# Shaping a nanobody against homogentisate 1,2-dioxygenase

How can a binder grip a surface that mixes greasy side chains, polar groups and proline-rich loops? Burying hydrocarbon is favorable, but a polar group stripped of water needs a new partner. This is the problem posed by our site on homogentisate 1,2-dioxygenase from Acetobacteraceae.

Target sequence: MARVKQFLRLTALFACAGFYPVGTGWAAEHTAQCTQHPAPALPPALAPWTSPTPVSAATQPDGLNVALLTVGKAAQVTLHPTTDIQYSVRPEAPGGKVSSGGLLAFDTPDAGTYRVMLSGRAWLDVIAQGKVTDSTHHQHGPACSGIGKMVDFTLPAGRQTIQISGSGTPTLEVMVIKVQ

Starting nanobody: QVQLQESGGGLVQAGGSLRLSCAASERLFIGSSMGWFRQGPGKEREFAAAIDFLFNQTYYADSVKGRFTISRDNDKNTVYLQMNSLKPDDTAVYYCAARRLIDMDTIRERDKYDYWGQGTQVTVSS

Co-folded model of the target and the binder:
Amino acid sequence: MARVKQFLRLTALFACAGFYPVGTGWAAEHTAQCTQHPAPALPPALAPWTSPTPVSAATQPDGLNVALLTVGKAAQVTLHPTTDIQYSVRPEAPGGKVSSGGLLAFDTPDAGTYRVMLSGRAWLDVIAQGKVTDSTHHQHGPACSGIGKMVDFTLPAGRQTIQISGSGTPTLEVMVIKVQ
Amino acid sequence: QVQLQESGGGLVQAGGSLRLSCAASERLFIGSSMGWFRQGPGKEREFAAAIDFLFNQTYYADSVKGRFTISRDNDKNTVYLQMNSLKPDDTAVYYCAARRLIDMDTIRERDKYDYWGQGTQVTVSS
């Protein structure tokens, strides 16, 4: 069950490559400069997306106490070379030697469905209670929103770990929101 | 369980305007969407418009683009459909629908919506 859904998240790289879907104008995301498309107006709950604060991802689980995200706030995450990272659970898509990644933590005050939003492409694993949690859904963000990927997880209350792997960029904007 | 109540339907002459309202019995989470589907005589229920709550993006069927505007009032748990330049082909029962967890790729798909209103009749005379 969980590994099958993680395999589908590996195909999220395939879904990102599926920015070439037939019959949509979304292939033009690569041809239309986003200076020609106004950014979508964000509701108050997403206003923090435009004002991220710096967070350095941990390179190993021992560093998670200082690599914290706050649900409802956006972070500009500094990632690290994949070769420097000691993940607590082997990522499904660990990335190549020229990729970046890291570990982060966040607290969920209540059980529910949480959406993790990323500015770019990367593999995302969430660990709850020591186990990798199945994603329940994934999708691209709206064109020109600055959000490249969104992944949903049903999580208990408590401290959760996010593992980011396979990023082609050394920084990544990240925001977690409760959607259910 | 969420209950949806439509209002604002009626009879209008071609070229006229109507504004439909749909009130939800409780606030939906930010990951939700609401929309309008319509069923004309002898036709299947088809997508007309939707708004996602996370990005406030609006989506329209090609047949209503430029004439219909969907909006919401978060304080009143209500979405609206402003229908301008109405045509006889717009005659239908209009159903409000809500979806707990949006997927932008499937926002037009009727079978993905979790809650439905009873419908309100709109009749556009020649």

All structures and outcomes here are computed predictions, and none has been confirmed by experiment. Residues are numbered sequentially along each chain, without an antibody numbering scheme. Each round makes two swaps in the binder and is compared with the baseline, the best design so far.

## Round 1: N56W/R100N

The binder's N56, in CDR2, grazes target P43, and R100, in CDR3, hydrogen-bonds through its backbone to target Q180. What happens with a larger ring and a shorter, neutral side chain?

Result: Predicted affinity is lower, and the starting design stays. With no reliable pose, we cannot assign the loss to either swap.

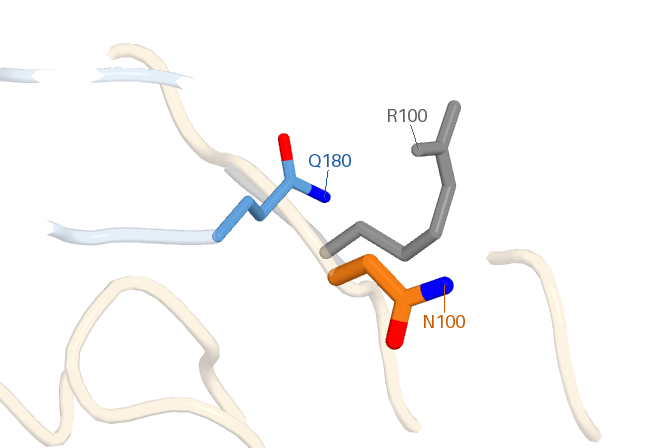
R100N beside target Q180, with the old side chain gray, the new one orange and the target blue. These views use one predicted model apiece and draw its polar contacts as dashes; the text follows the consensus of the predictions, so the two can differ.

## Round 2: L54I/R100T

In CDR2, L54 rests against target L46, R115 and I177, while R100 has its backbone bond to target Q180. Can both positions take beta-branched residues?

Result: Predicted affinity is much lower, and the binder cannot be placed with confidence. Branching next to the backbone may distort either loop.

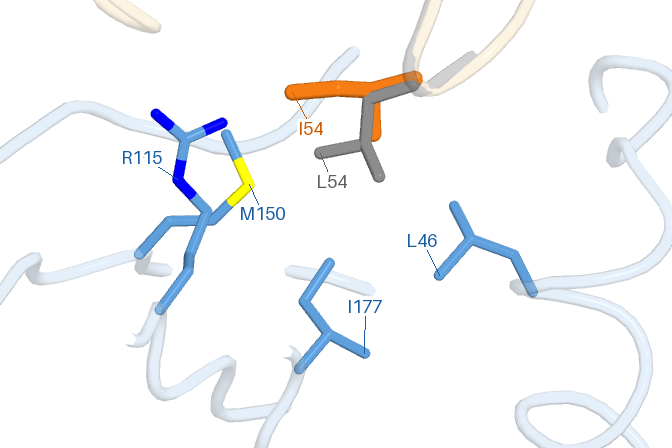
L54I laid onto the earlier pose, near target L46, R115, M150 and I177.

## Round 3: F55W/Q57Y

CDR2's F55 contacts target L46, P142, I147 and M150, and its neighbor Q57 meets P142. Does more aromatic surface suit this patch?

Result: The pair gives lower predicted affinity and is dropped. The pose is uncertain, though crowding around target P142 is plausible.

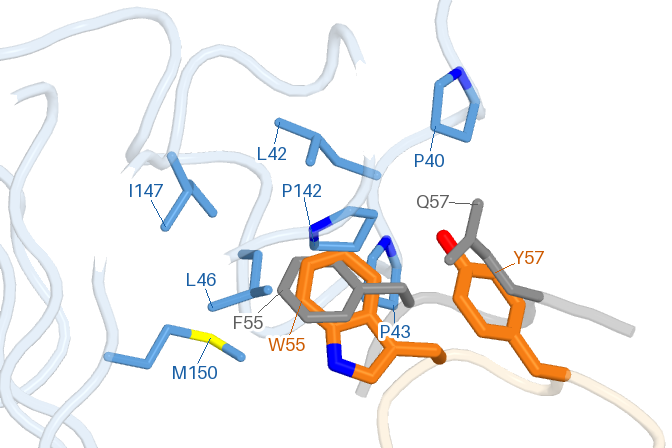
F55W/Q57Y with target residues including L46, P142, I147 and M150.

## Round 4: G31R/D105G

G31, in CDR1, only brushes target V179, and D105, in CDR3, has no steady partner. How much do such peripheral positions matter?

Result: Predicted affinity is far lower, with no dependable pose. The old contacts do not explain this, but removing one glycine and adding another could reshape the loops.

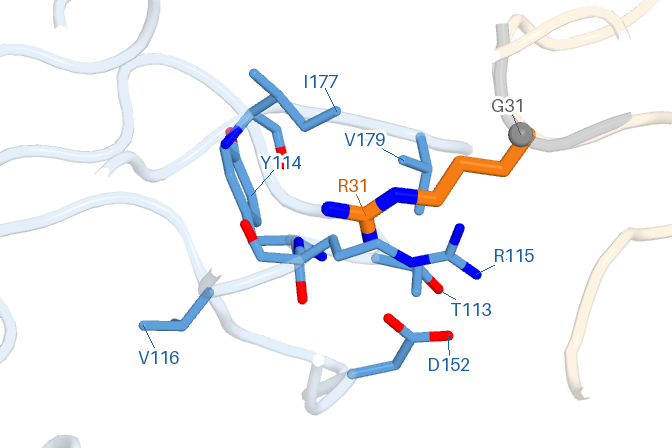
G31R overlaid on the earlier pose, near target R115, D152, I177 and V179.

## Round 5: F29S/F55V

CDR1's F29 lies against target V179 and Q180, and F55 covers the target's L46 and P142 patch. What follows when both rings go?

Result: Predicted affinity is higher, making this the baseline. S29 hydrogen-bonds to the backbone of target V179, and V55 meets target L42, L46 and P142. The binder's I30 gains target A45 and L46, while L54 trades target I177 for P142. Smaller side chains may let the loops settle differently, though neither swap can claim the credit alone.

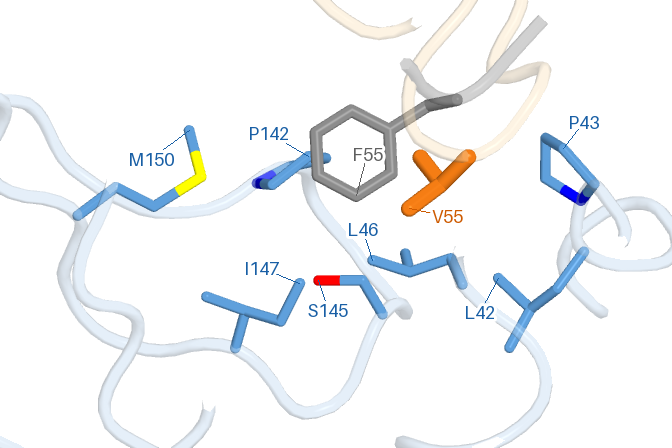
F55V among target L42, L46, P142, S145, I147 and M150.

## Round 6: N56L/L101R

N56 now hydrogen-bonds to the backbone of target A41 and touches P43. CDR3's L101 sits against target V179 and Q180. What if one turns greasy and the other charged?

Result: The baseline holds, as predicted affinity is much lower and no clear pose emerges. Leucine cannot make asparagine's side-chain hydrogen bonds, and arginine may be a poor neighbor for valine.

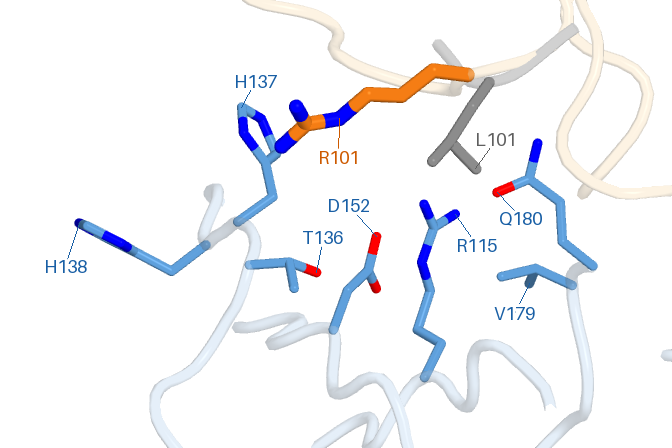
L101R placed on the earlier pose, near target R115, H137, V179 and Q180.

## Round 7: S29I/I30F

S29 bonds to the backbone of target V179, and I30 contacts target A45 and L46. How does CDR1 respond to more hydrophobic bulk?

Result: Predicted affinity is far lower, and the placement is unresolved. The likely costs are a lost hydroxyl at 29, a ring too large at 30, or both.

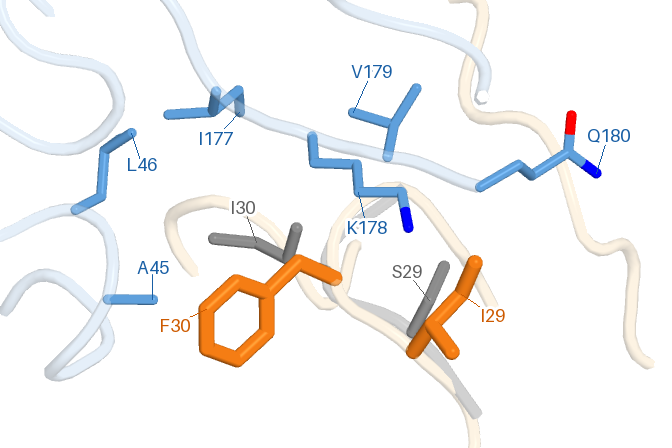
S29I/I30F superimposed on the earlier pose, near target A45, L46, I177 and V179.

## Round 8: F53L/L54R

CDR2's F53 skims target P43, while L54 nestles among target L46, M117, P142 and M150. Is there a place here for a smaller neighbor and a charge?

Result: With much lower predicted affinity and no trustworthy pose, the pair is discarded. Burying a charge among these nonpolar groups is probably costly, although F53L may also contribute.

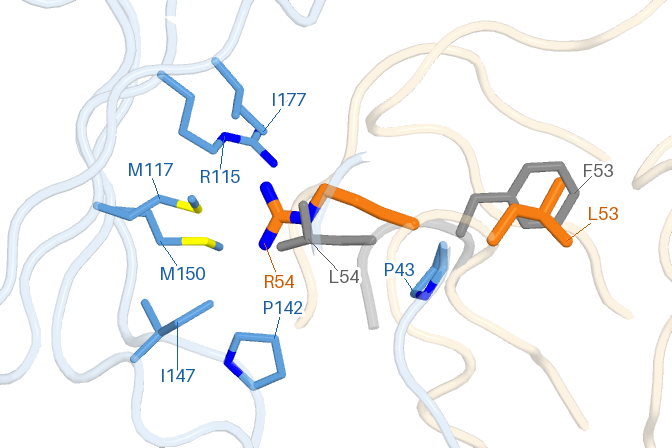
F53L/L54R set on the earlier pose, near target P43, M117, P142 and M150.

## Round 9: L54I/L101I

L54 occupies that same nonpolar cluster, and L101 meets target V179 and Q180. Can an isomer stand in for each leucine?

Result: Predicted affinity is again far lower, without a settled pose. Size and greasiness are unchanged, which suggests that shape matters at one or both positions.

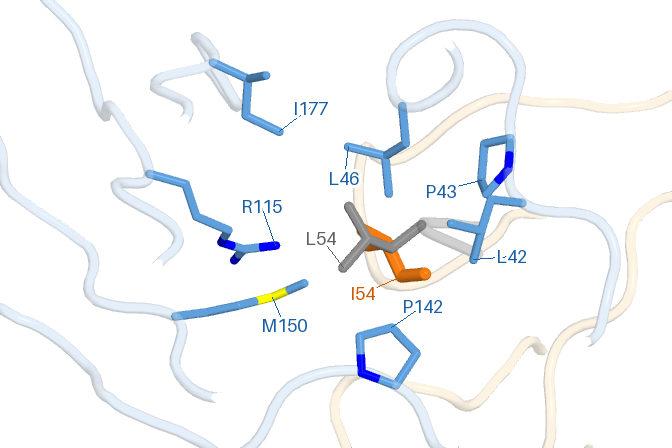
L54I with target residues including L46, R115, P142 and M150.

## Round 10: L101R/I102T

Next to L101 and its contacts with target V179 and Q180, I102 hydrogen-bonds through its backbone to target Q139. What does a more polar CDR3 do?

Result: It has much lower predicted affinity and an uncertain pose. Both L101R variants fare poorly, which casts suspicion on arginine without isolating it.

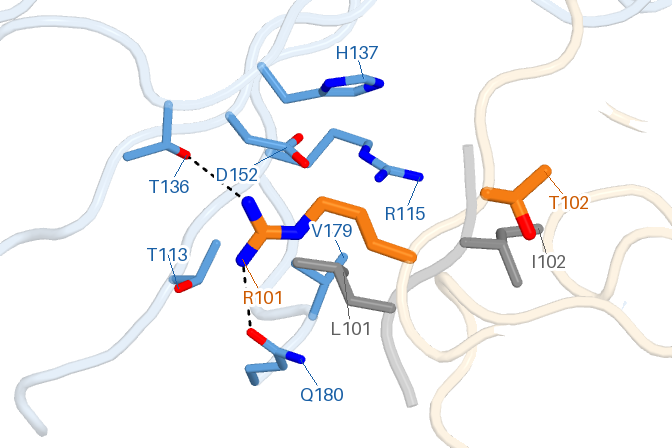
L101R/I102T near target R115, H137, V179 and Q180.

## Round 11: R100Y/D103M

R100 now only grazes target Q180, while D103 lies against target H137 and hydrogen-bonds to it. What comes of removing both CDR3 charges?

Result: Predicted affinity is far lower, and the complex is poorly defined. All three replacements of R100 accompany losses, so it may support the loop in ways its contacts do not show.

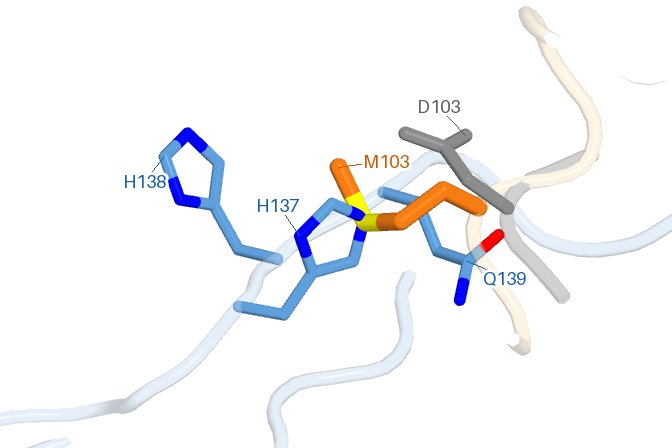
D103M modelled onto the earlier pose, beside target H137, H138 and Q139.

## Round 12: Q57L/I102F

Q57 now hydrogen-bonds to the backbone of target A143, and I102 keeps its backbone bond to target Q139. How do a leucine and a phenylalanine fare?

Result: We have a new baseline, with higher predicted affinity. L57 leans on target P142, and F102 retains the backbone bond. The binder's M104 leaves target M150 and gains packing against Q139, H140 and G141. A closer fit along this stretch may outweigh the lost hydrogen bond.

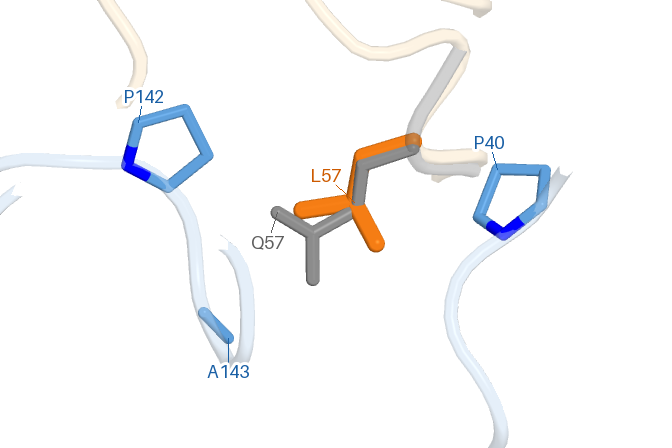
Q57L next to target P40, P142 and A143.

## Round 13: I30R/F102W

I30 touches target A45, L46 and I177, and F102 bonds through its backbone to target Q139. Can these positions take a charge and a larger ring?

Result: Predicted affinity is much lower, and no convincing pose appears. Together with round 7, this hints that position 30 suits a compact aliphatic group, though tryptophan could also be responsible.

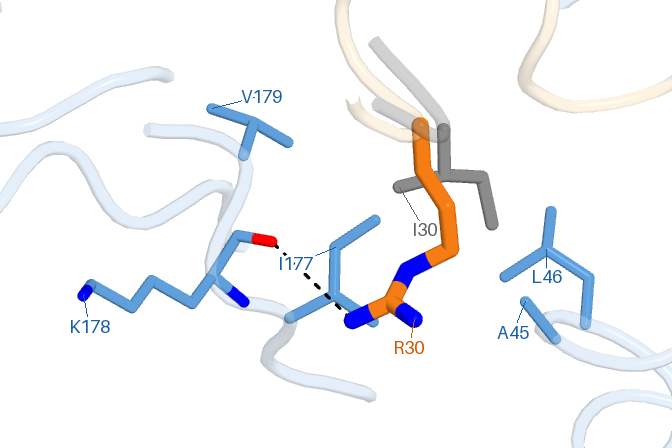
I30R near target A45, L46, I177, K178 and V179.

## Round 14: L54T/N56H

L54 contacts target L46, P142 and M150. N56 meets target P40 and P43 and bonds to the A41 backbone. What do threonine and histidine make of these roles?

Result: The baseline stays, since predicted affinity is far lower and the pose is doubtful. Threonine may underfill the cluster, and histidine may misplace the hydrogen bond.

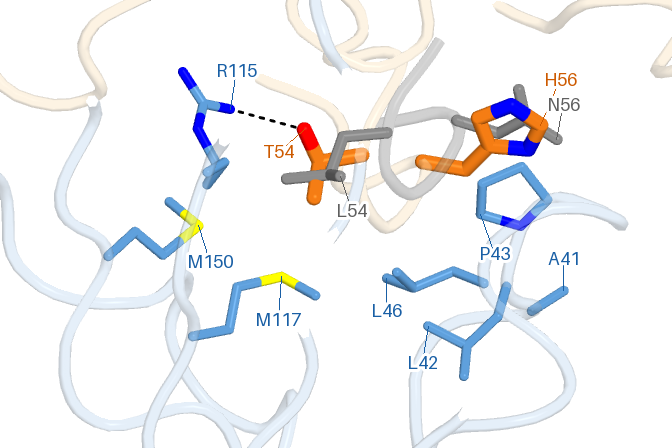
L54T/N56H with target residues including A41, P43, L46 and M150.

## Round 15: N56F/D103N

N56 holds the target's A41 backbone between P40 and P43, and D103 bonds to target H137. What about a ring at the first position and an amide at the second?

Result: This variant cannot be positioned reliably, and its predicted affinity is much lower. Phenylalanine has no side-chain donor for the target backbone, which may account for part of the loss.

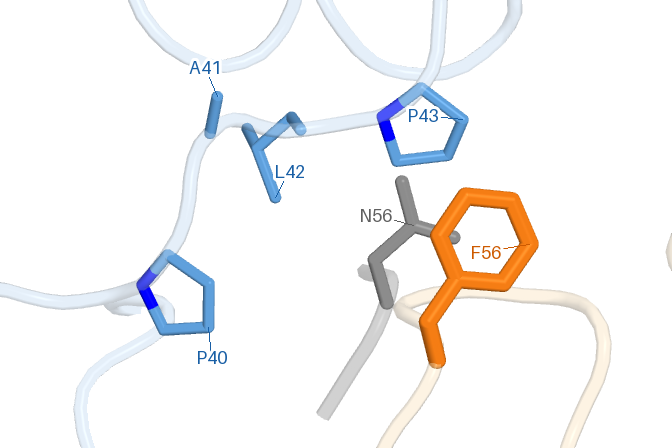
N56F beside target P40, A41, L42 and P43.

## Round 16: N56P/F102L

Again N56 starts at target P40, A41 and P43, and F102 at the Q139 backbone bond it makes with the target. How do proline and leucine compare?

Result: Predicted affinity is far lower, and the pair is dropped. P56 keeps only a faint contact with target P43, while I30 loses target A45 and L46, and L54 loses P142. CDR3 gains contacts, including a backbone bond from L102 to target R115. These apparently cannot make up for the looser CDR1 and CDR2.

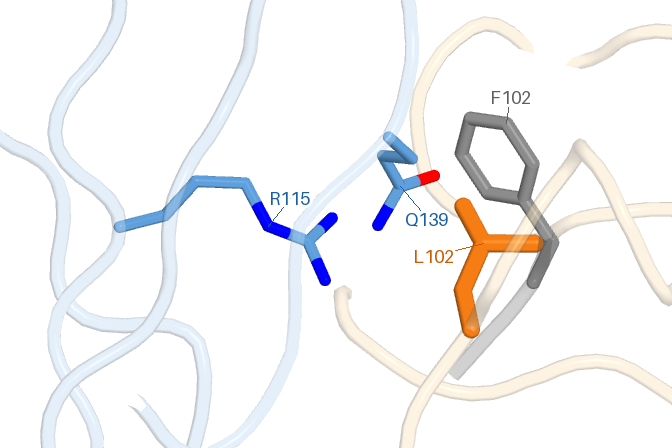
F102L with target R115 and Q139.

## Round 17: D103L/M104I

D103 bonds to target H137. M104 runs along the target from Q139 to P142, with a backbone bond to Q139. What happens when both become branched hydrocarbons?

Result: Predicted affinity is higher, and both swaps join the baseline. L103 rests on target H137 without a hydrogen bond. I104 keeps the backbone bond and packs against target H140, G141 and P142, while F102 loses its bond to Q139. Leucine may cover the histidine ring at less cost in shed water. Since methionine and asparagine at 103 accompanied losses, removing the charge is unlikely to be the whole explanation.

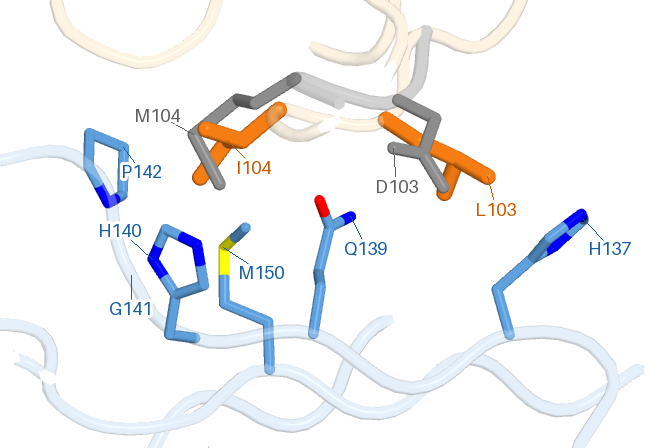
D103L/M104I along target H137, Q139, H140, G141 and P142.

## Round 18: D52L/L57M

CDR2's D52 lightly touches target P142, and L57 contacts target Q36, P142 and A143. Does this loop welcome another leucine and a more flexible side chain?

Result: Predicted affinity is much lower, with no secure pose, so the baseline stands. D52 may help organize the loop, or methionine may fit less well than leucine.

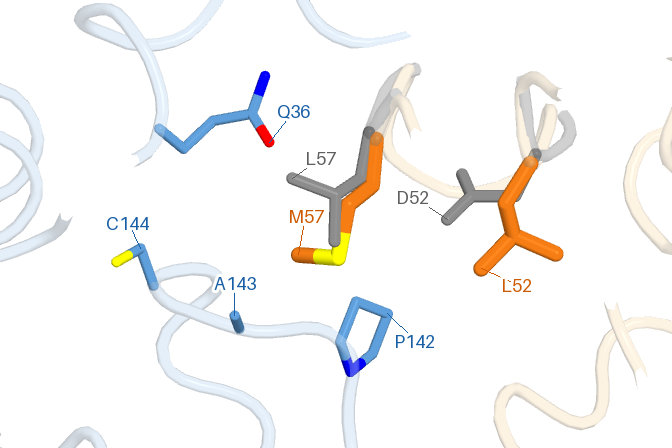
D52L/L57M laid over the earlier pose, near target Q36, P142, A143 and C144.

## What this target wants

The best design comes from round 17 and carries F29S/F55V/Q57L/I102F/D103L/M104I. It has a confidently modelled interface and far higher predicted affinity than the start.

Final nanobody: QVQLQESGGGLVQAGGSLRLSCAASERLSIGSSMGWFRQGPGKEREFAAAIDFLVNLTYYADSVKGRFTISRDNDKNTVYLQMNSLKPDDTAVYYCAARRLFLIDTIRERDKYDYWGQGTQVTVSS

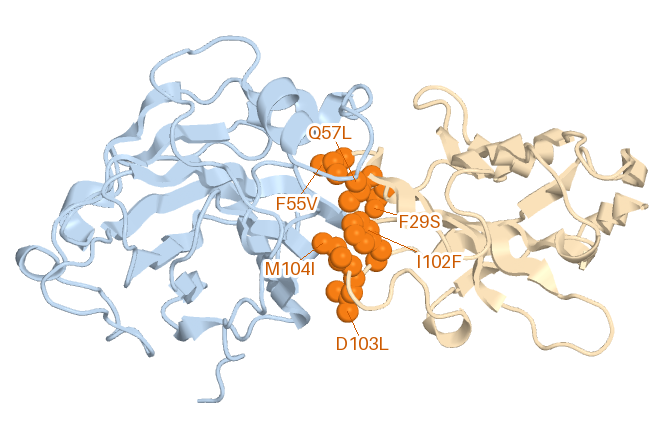
The final complex, with the target pale blue, the binder pale orange and side chains that differ from the start as orange spheres.

The predictions favor an aliphatic core, with the binder's I30, L54, V55 and L57 covering the target around L46 and P142. In CDR3, they favor L101 against target V179 and Q180, L103 on H137, and I104 along H140 to P142. Phenylalanine is retained at 102, although its contacts do not explain why.

Small polar side chains complete the modelled fit. The binder's S29 and N56 bond to the target backbone at V179 and A41, while T58 and D105 bond to target Q36 and H140. I104 adds its backbone bond to target Q139.

Because every swap comes in a pair, the cautions about single positions remain inferences. The predictions favor keeping L54, N56, R100 and L101, whose every replacement accompanies a loss. They disfavor arginine at the binder's nonpolar contacts and bulky rings at positions 30 and 55 to 57. Even an isomer of leucine deserves caution, since this surface appears to select for shape as well as greasiness.